The target is a GSKIP domain-containing protein from Marasmiaceae, possibly a single domain of it: MEGSTGSFYRDELRKALSEQRSAIEVYSVLRYTSLDAHASVTLLEGKVIYVILTERGFAIVQGSDWDRTHVFESLEGLLQSASSLYAMEKQRQLFEALERLSNSH

The starting nanobody, numbered sequentially along its chain, is: EVQLQESGGGLVQAGGSLRLSCAASGRTSRIVLMGWFRQAPGKEREFVAEIYLNLGITYYADSVKGRFTISRDNAKNTVYLQMNSLKPEDTAVYYCAANDPRLGEGKYWGQGTQVTVSS

The two are predicted to dock like this:
């Protein structure tokens, strides 16, 4: 397959972030290699974090070339750890979905 | 909008140093990343250095690591590229770039500043 083999992590990070767009203010994929991708995420709190995706999973960039930070299996787990407003918004969305099901008689 | 203005380019002998500046103006509060790219005649534009503005984290191309340093002056909305131990291969037009999530993955670009390293 002649697809974008060097863009796998960019594509996966872009997809993961797009799935979370309702619970974050904004994001932008900034850079990638064949081994990683980086994005900025502006949290609902207004704080900016930088997220990296590698074969090991998702992490918050800490300024080292070494991978010494906590690695999350999912972007959701990372965002829940970094943003209480993310967690609250996801809880609100779950409650709304359950109410919708409850009202569908 | 954001405007970027580079300065500090010029002619220098191999082994010398230059400091480039990039002043950002306009709606700069949402910029998350600034950096430098360069383009030599007949070559594609290539990454040189970048700084993640909210944490001060820096990243460098392998070809310049250890010789170039990117930094930011928060009071002036300006980033710098200190270029030491310059080589003829560093000759290029150097462009400042900025990422603002309001552009998605696009960048604002400066006009470029020429750096020429003579042997």
């Amino acid at each position: 397959m002649e697809g974008s083999t060097g863009s796998f992590y960019r594509d996966e990070l872009r997809k993961a972030l797009s799935e979370q767009r309702s619970a974050i203010e904004v994001y932008s994929v900034l850079r990638y290699t064949s081994l990683d991708a980086h994005a900025s995420v502006t949290l609902l709190e207004g704080k900016v974090i930088y997220v990296i995706l590698t074969e090991r999973g998702f992490a918050i960039v800490q300024g080292s070339d070494w991978d010494r930070t906590h690695v999350f299996e999912s972007l959701e787990g990372l965002l829940q750890s970094a943003s209480s407003l993310y967690a609250m918004e996801k809880q609100r969305q779950l409650f709304e979905a359950l109410e919708r099901l409850s009202n569908s008689h | 909008e954001v405007q970027l203005q580079e300065s500090g380019g010029g002619l220098v002998q191999a082994g010398g140093s230059l400091r480039l500046s990039c002043a950002a103006s306009g709606r700069t509060s949402r910029i998350v990343l600034m950096g430098w790219f360069r383009q030599a005649p007949g070559k594609e534009r290539e990454f040189v250095a970048e700084i993640y503005l909210n944490l001060g984290i820096t990243y460098y191309a392998d070809s310049v690591k250890g010789r170039f340093t990117i930094s930011r002056d928060n009071a002036k909305n300006t980033v710098y590229l200190q270029m030491n131990s310059l080589k003829p291969e560093d000759t290029a037009v150097y462009y400042c770039a900025a990422n603002d999530p309001r552009l998605g993955e696009g960048k604002y670009w400066g006009q470029g500043t020429q750096v020429t390293v003579s042997s």

All structures and changes in binding described here are computed predictions, not measurements.

When L55F is introduced, the predicted complex is far weaker than with the starting design, our initial template. Binder L55, in CDR2, rests against Y50 on a target strand, whereas the phenylalanine variant cannot be placed reliably. A rigid ring may not fit where the branched leucine does, and L55 stays.

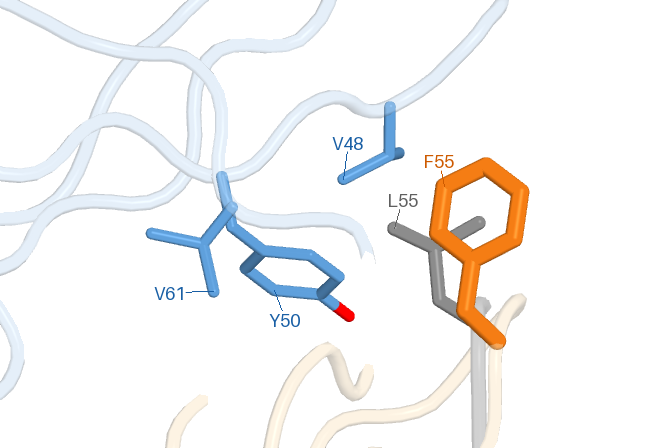
L55F near target V48, Y50 and V61, with the old side chain gray, the new one orange and target residues blue. Dashes in these pictures mark polar contacts in a single prediction; a bond that most other predictions lack is treated as absent in the text.

For L33M, the predicted outcome is a gain of affinity. This CDR1 position touches target L30 with either side chain, but with methionine, binder Y52 reaches that leucine too. The flexible, unbranched chain probably lets its neighbors settle more closely around this hydrophobic spot. The variant becomes the template.

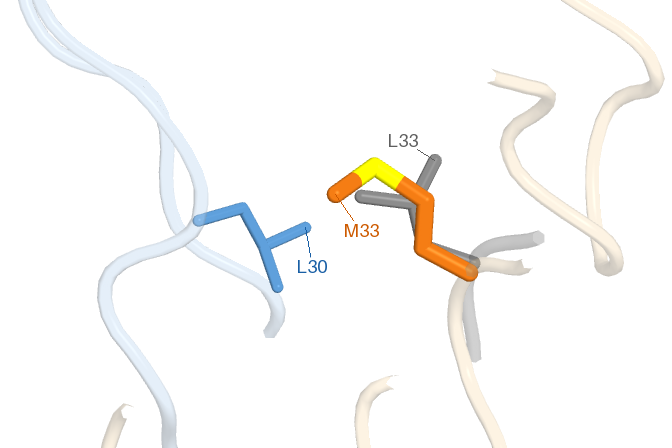
L33M beside target L30.

The binder bearing R30S+Y52L+N54L+P101I is predicted to hold the target far less well than the template. In the template, binder R30 only grazes target E25, and P101 in CDR3 lies against target V26 and S28. In CDR2, Y52 hydrogen-bonds to target H38 and N54 to target Y50, bonds that leucine side chains cannot make. That loss is a plausible cause, but the variant has no dependable pose and the substitutions cannot be separated. None is kept.

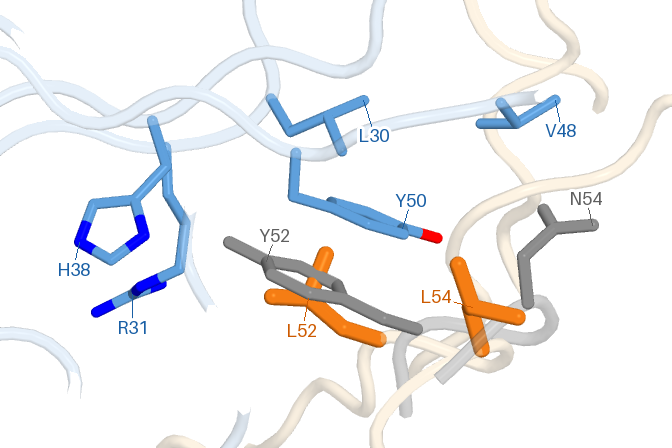
Y52L and N54L with target L30, R31, H38, V48 and Y50.

The interaction made by the V32L+N54L+N99R+P101M variant is predicted to lose much of the template's strength. Binder V32 normally sits against target L30 and S40, and N99 also touches target L30. The variant enlarges both, again removes the N54 amide and frees the backbone that P101 constrains. Crowding or an arginine close to target R31 could be responsible, but no trustworthy pose emerges to tell us. The template stands.

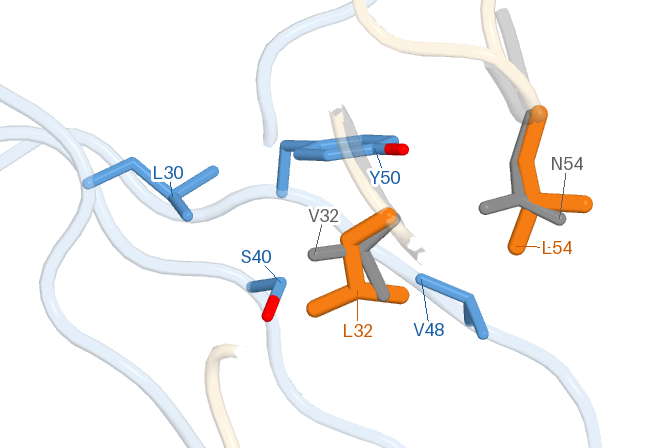
V32L and N54L, overlaid on the earlier design's pose, with target L30, S40, V48 and Y50.

Changing the binder by Y59W brings a predicted improvement in binding. Both the old and the new CDR2 ring lie against target R31 and H38, and binder Y52 now contacts R31 as well. The indole presumably offers the arginine and histidine a broader aromatic face. W59 joins M33 in the template.

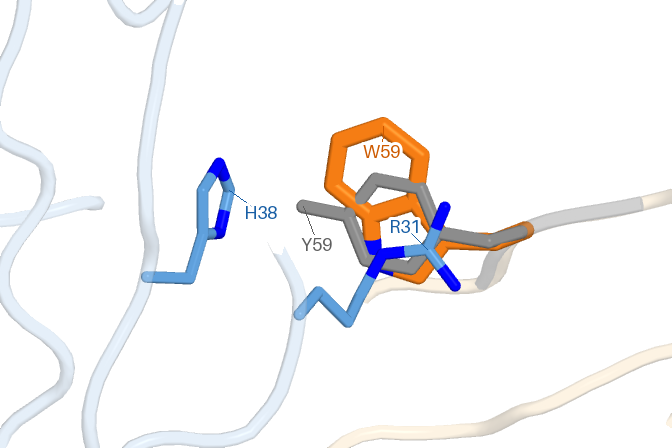
Y59W with target R31 and H38.

With M33L+W59Y+G106A, the binder is expected to grip the target far worse. The restored L33 still touches target L30, and Y59 still meets target R31 and H38, but the backbone hydrogen bond from binder L53 to target Y50 disappears. Position 106 in CDR3 has no consistent contact as glycine or alanine. Undoing both earlier gains probably explains some of the drop, and alanine might also restrict the loop. We keep the template.

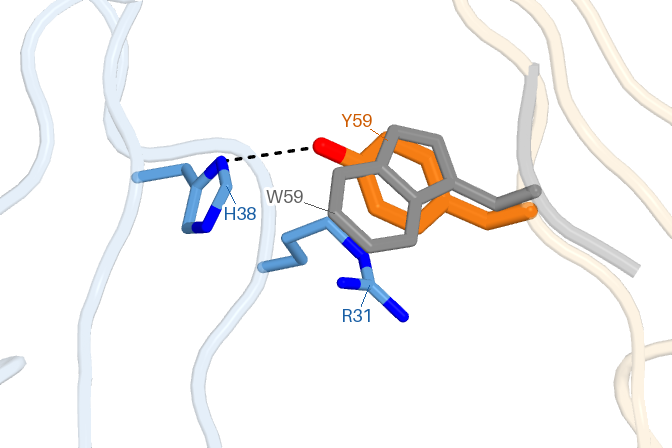
W59Y with target R31 and H38.

When P101I is introduced alone, the modelled complex is weaker. The proline lies against target V26 and S28, while the isoleucine reaches target V48 and makes a backbone hydrogen bond to S28. Neighboring CDR3 residues gain hydrogen bonds, but binder V32 trades target S40 and V48 for Y50, and binder R30 loses its salt bridge to target E25. In this setting the rearrangement seems to cost more than it returns, so the proline stays.

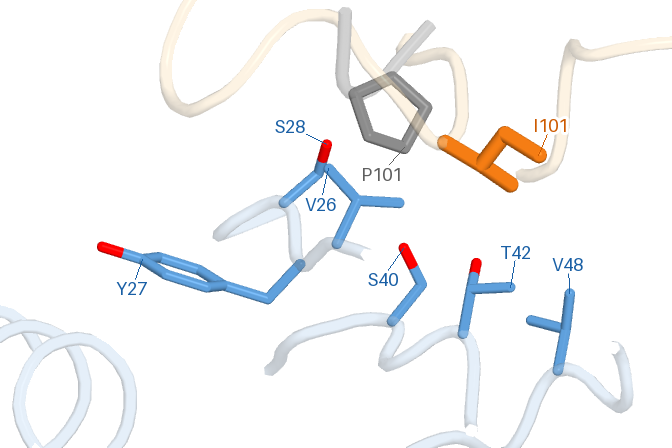
P101I among target V26, Y27, S28, S40, T42 and V48.

For L55E, the prediction is a large loss of affinity. In the current template, binder L55 nestles among target Y50, V61 and Q62; with glutamate, no reliable binding mode is found. Burying a carboxylate against a tyrosine ring and a valine would be costly. Taken with L55F, this suggests that the site wants both the hydrophobicity and the shape of leucine, which is retained.

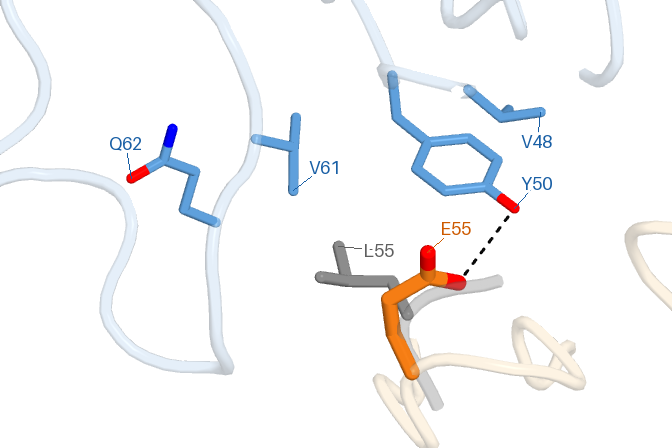
L55E with target V48, Y50, V61 and Q62.

The binder bearing Y52F+I57Y+N99G is expected to bind far worse than the template. Phenylalanine lacks the hydroxyl that lets binder Y52 bond to target H38. Tyrosine puts a large ring where I57 approaches the target loop at G63, and glycine removes the side chain that touches target L30. Any of these could hurt, and the variant's placement is too uncertain to choose among them. It is set aside.

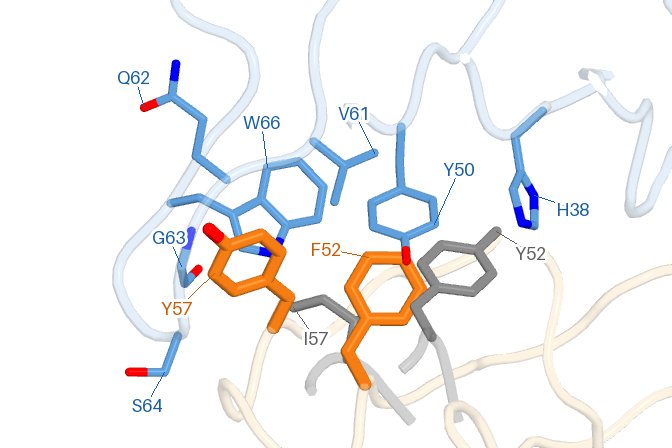
Y52F and I57Y with target H38, Y50, V61, Q62, G63, S64 and W66.

The R30L variant is predicted to keep about the strength of the template. The CDR1 arginine forms a salt bridge with target E25, and the leucine finds no lasting partner. Exposed ion pairs often contribute little because water competes for both charges, and this one appears dispensable. With nothing gained, the template keeps R30.

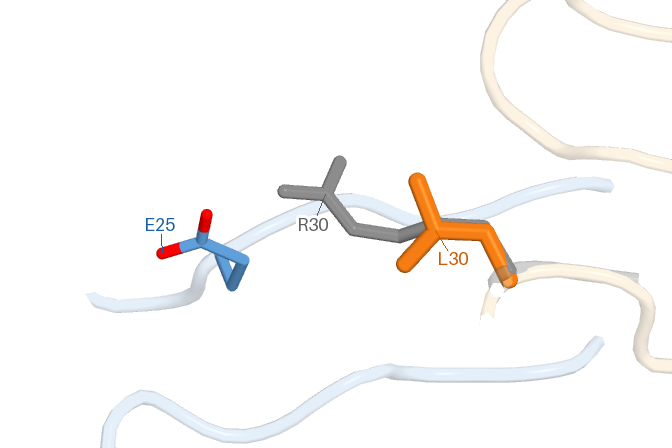
Binder substitution R30L near target E25.

Making the substitution Y52R leads to a steep decline in predicted binding. Binder Y52 sits among target L30, R31, H38 and Y50 and hydrogen-bonds to the histidine, while the arginine variant yields no convincing complex. Here position 52 is changed alone, so we can say the position itself matters. Arginine probably fills the tyrosine's space poorly and brings a positive charge close to target R31. The tyrosine stays.

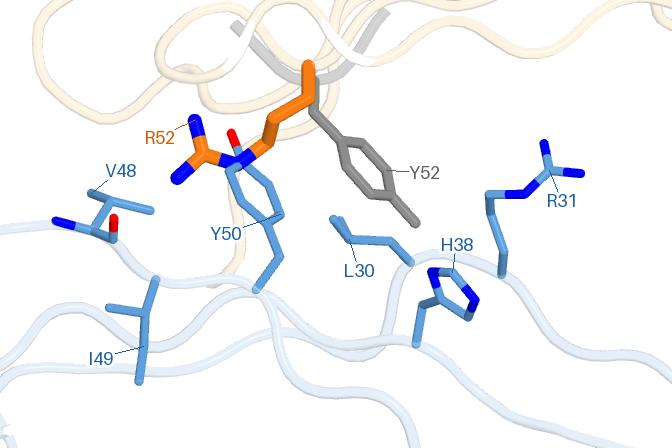
Y52R, overlaid on the earlier design's pose, with target L30, R31, H38, V48, I49 and Y50.

With E105D, the binder's predicted grip is about the same. Either acid at this CDR3 position pairs with R14 on a target helix and touches target V29, and aspartate adds a hydrogen bond to the V29 backbone. Elsewhere, binder F47 and E50 gain contact with target R31, while binder Y52 exchanges R31 and H38 for target V61. Side-chain length seems to matter little while the charge is preserved, and E105 remains.

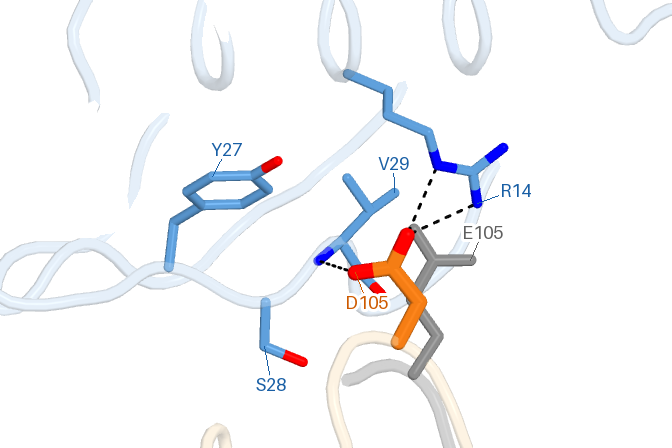
E105D with target R14, Y27, S28 and V29.

When Y52Q+L53F+P101F+G104N is introduced, the predicted complex is much weaker, and its geometry cannot be trusted. The variant removes the binder's Y52 ring and replaces P101 with a bulky aromatic. It also alters L53 and G104, whose backbones hydrogen-bond to target Y50 and S28, respectively. Losing the tyrosine would fit the Y52R result, though the other substitutions may contribute. None is carried forward.

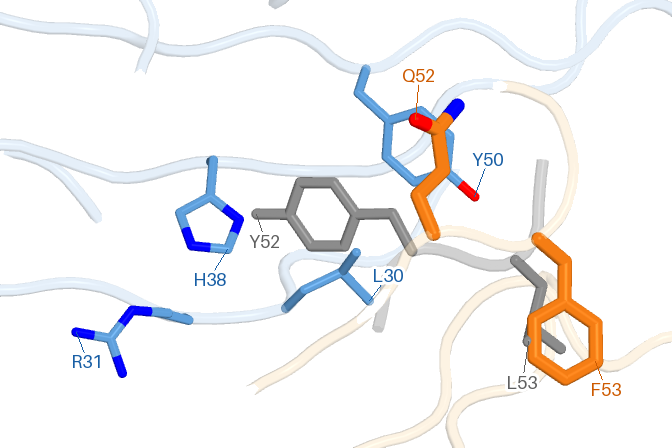
Y52Q and L53F with target L30, R31, H38 and Y50.

For E50D+W59F+N99W, the predicted outcome is higher affinity, and the nanobody shifts on the target. Binder D50 in CDR2 preserves the salt bridge to target R31 with a shorter reach. F59 leaves that arginine, keeps target H38 and gains a hydrophobic patch of target I52, V61 and W66. W99 covers target R31 as well as L30, and the framework residue F47 also meets R31. Binder V32 moves from target S40 and V48 to Y50, and the salt bridge to target E25 goes.

The gain plausibly comes from enclosing the arginine with rings and an acid while burying more nonpolar surface, but no single substitution can take the credit. All three enter the template.

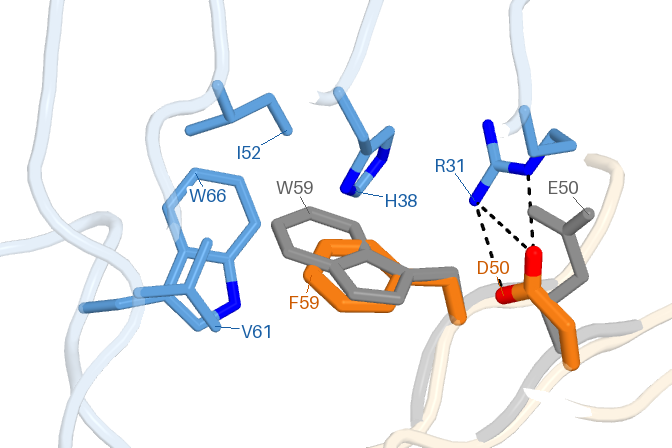
W59F and E50D with target R31, H38, I52, V61 and W66, the old binder overlaid on the new pose.

The binder bearing M33A+Y52L+F59Y+K107R is predicted to bind far more weakly than this template, and the pose moves again. Binder M33 had been touching target H38, whereas alanine only brushes target L30. L52 keeps target Y50 but loses H38 and V61. Y59 returns to target R31 and H38, abandoning the hydrophobic patch. In CDR3, K107 had no regular contact, and arginine scarcely reaches target L30. The combined loss of packing likely explains the result, and the variant is dropped.

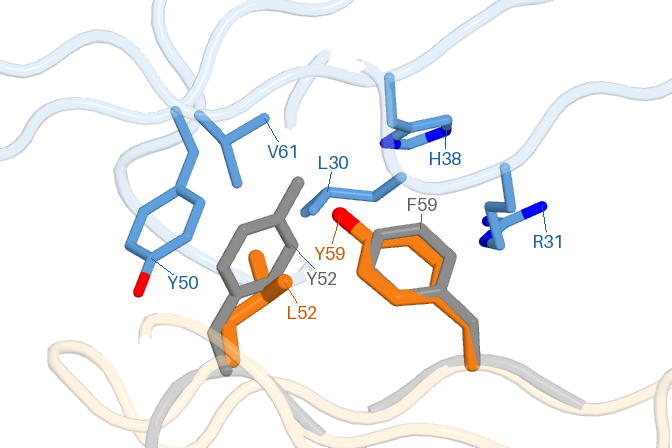
F59Y and Y52L with target L30, R31, H38, Y50 and V61, the old binder overlaid on the new pose.

The interaction made by the N54D+I57V+P101I+G104A variant gains predicted strength over the template. Binder N54 has had no stable contact since the template's pose shifted, and D54 restores both packing and a hydrogen bond to target Y50. The smaller V57 stays against target V61 and G63, exchanging Q62 for S64, while binder L55 picks up Q62. In CDR3, I101 reaches target V48, and binder D100 gains a backbone hydrogen bond to target S28. A104 pairs backbone to backbone with target V29, where glycine had bonded to S28.

P101I was unfavorable alone in the earlier pose, so either its new surroundings suit it or the other substitutions outweigh its cost. The whole set becomes the template.

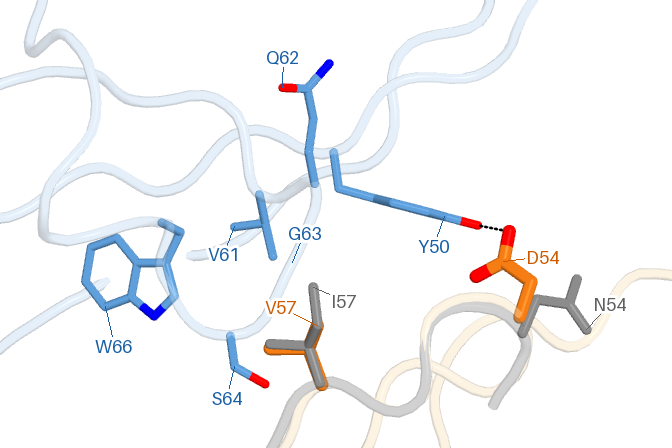
I57V and N54D with target Y50, V61, Q62, G63, S64 and W66.

Introducing Y52T produces a sharp decline in predicted binding. Threonine still touches target Y50 but loses target V61 and H38, including the hydrogen bond, and binder M33 also slips off H38. Although threonine has a hydroxyl, it is evidently too short to span these residues as tyrosine does. Y52 is retained.

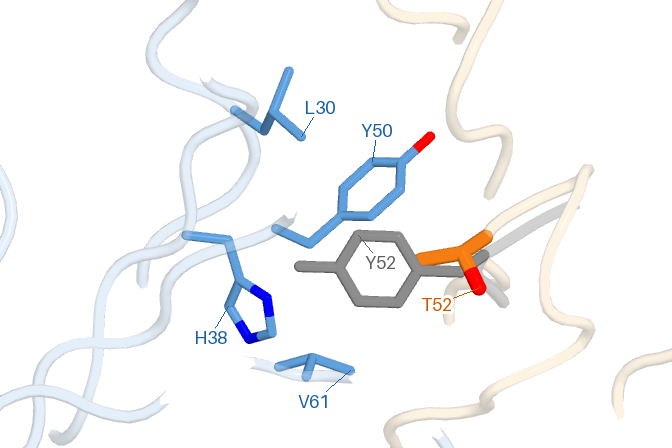
Y52T with target L30, H38, Y50 and V61.

With V32I, the binder is expected to hold the target about as well as before. Both side chains at this CDR1 position lie against target L30 and Y50. The extra carbon seems to be accommodated without finding a new partner, so the template keeps valine.

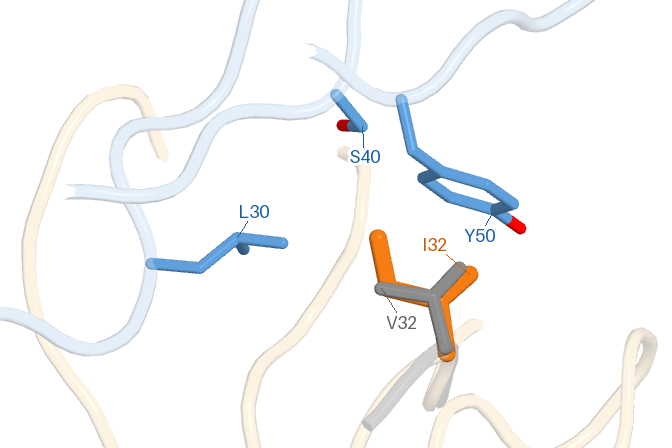
V32I with target L30, S40 and Y50.

The best design overall carries L33M+E50D+N54D+I57V+Y59F+N99W+P101I+G104A. It is predicted to bind far better than the starting nanobody, with a confidently modelled interface, and its sequence is: EVQLQESGGGLVQAGGSLRLSCAASGRTSRIVMMGWFRQAPGKEREFVADIYLDLGVTFYADSVKGRFTISRDNAKNTVYLQMNSLKPEDTAVYYCAAWDIRLAEGKYWGQGTQVTVSS

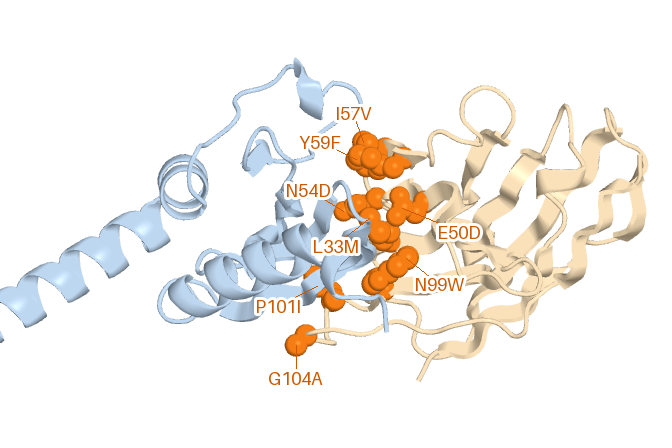
The final complex, with the target pale blue, the binder pale orange and side chains that differ from the start shown as orange spheres.

The predictions favor a binder that covers the target's strands around L30, R31, H38 and Y50. The clearest preferences are tyrosine at binder position 52, spanning target H38, Y50 and V61, and leucine at 55, against target Y50, V61 and Q62. Methionine at binder 33 and valine or isoleucine at 32 suit target L30. In the best model, target R31 is met by an acid at binder 50 and the rings of binder F37, F47 and W99, while binder F59 lies against target H38, V61 and W66.

Around this core, the favored design has a hydrogen-bond acceptor at binder 54 for target Y50 and a compact nonpolar residue at 57 for the target's V61 to S64 loop. CDR3 offers its backbone to target S28 and V29, and an acid at 105 to target R10 and R14. The residues at binder 50, 54, 57, 99, 101 and 104, like F59, succeeded only in combinations, so their individual value is less certain.

The predictions argue against replacing binder Y52, placing an acid or an aromatic ring at 55, or assuming that isoleucine at 101 helps on its own. They give little reason to protect the salt bridge to target E25.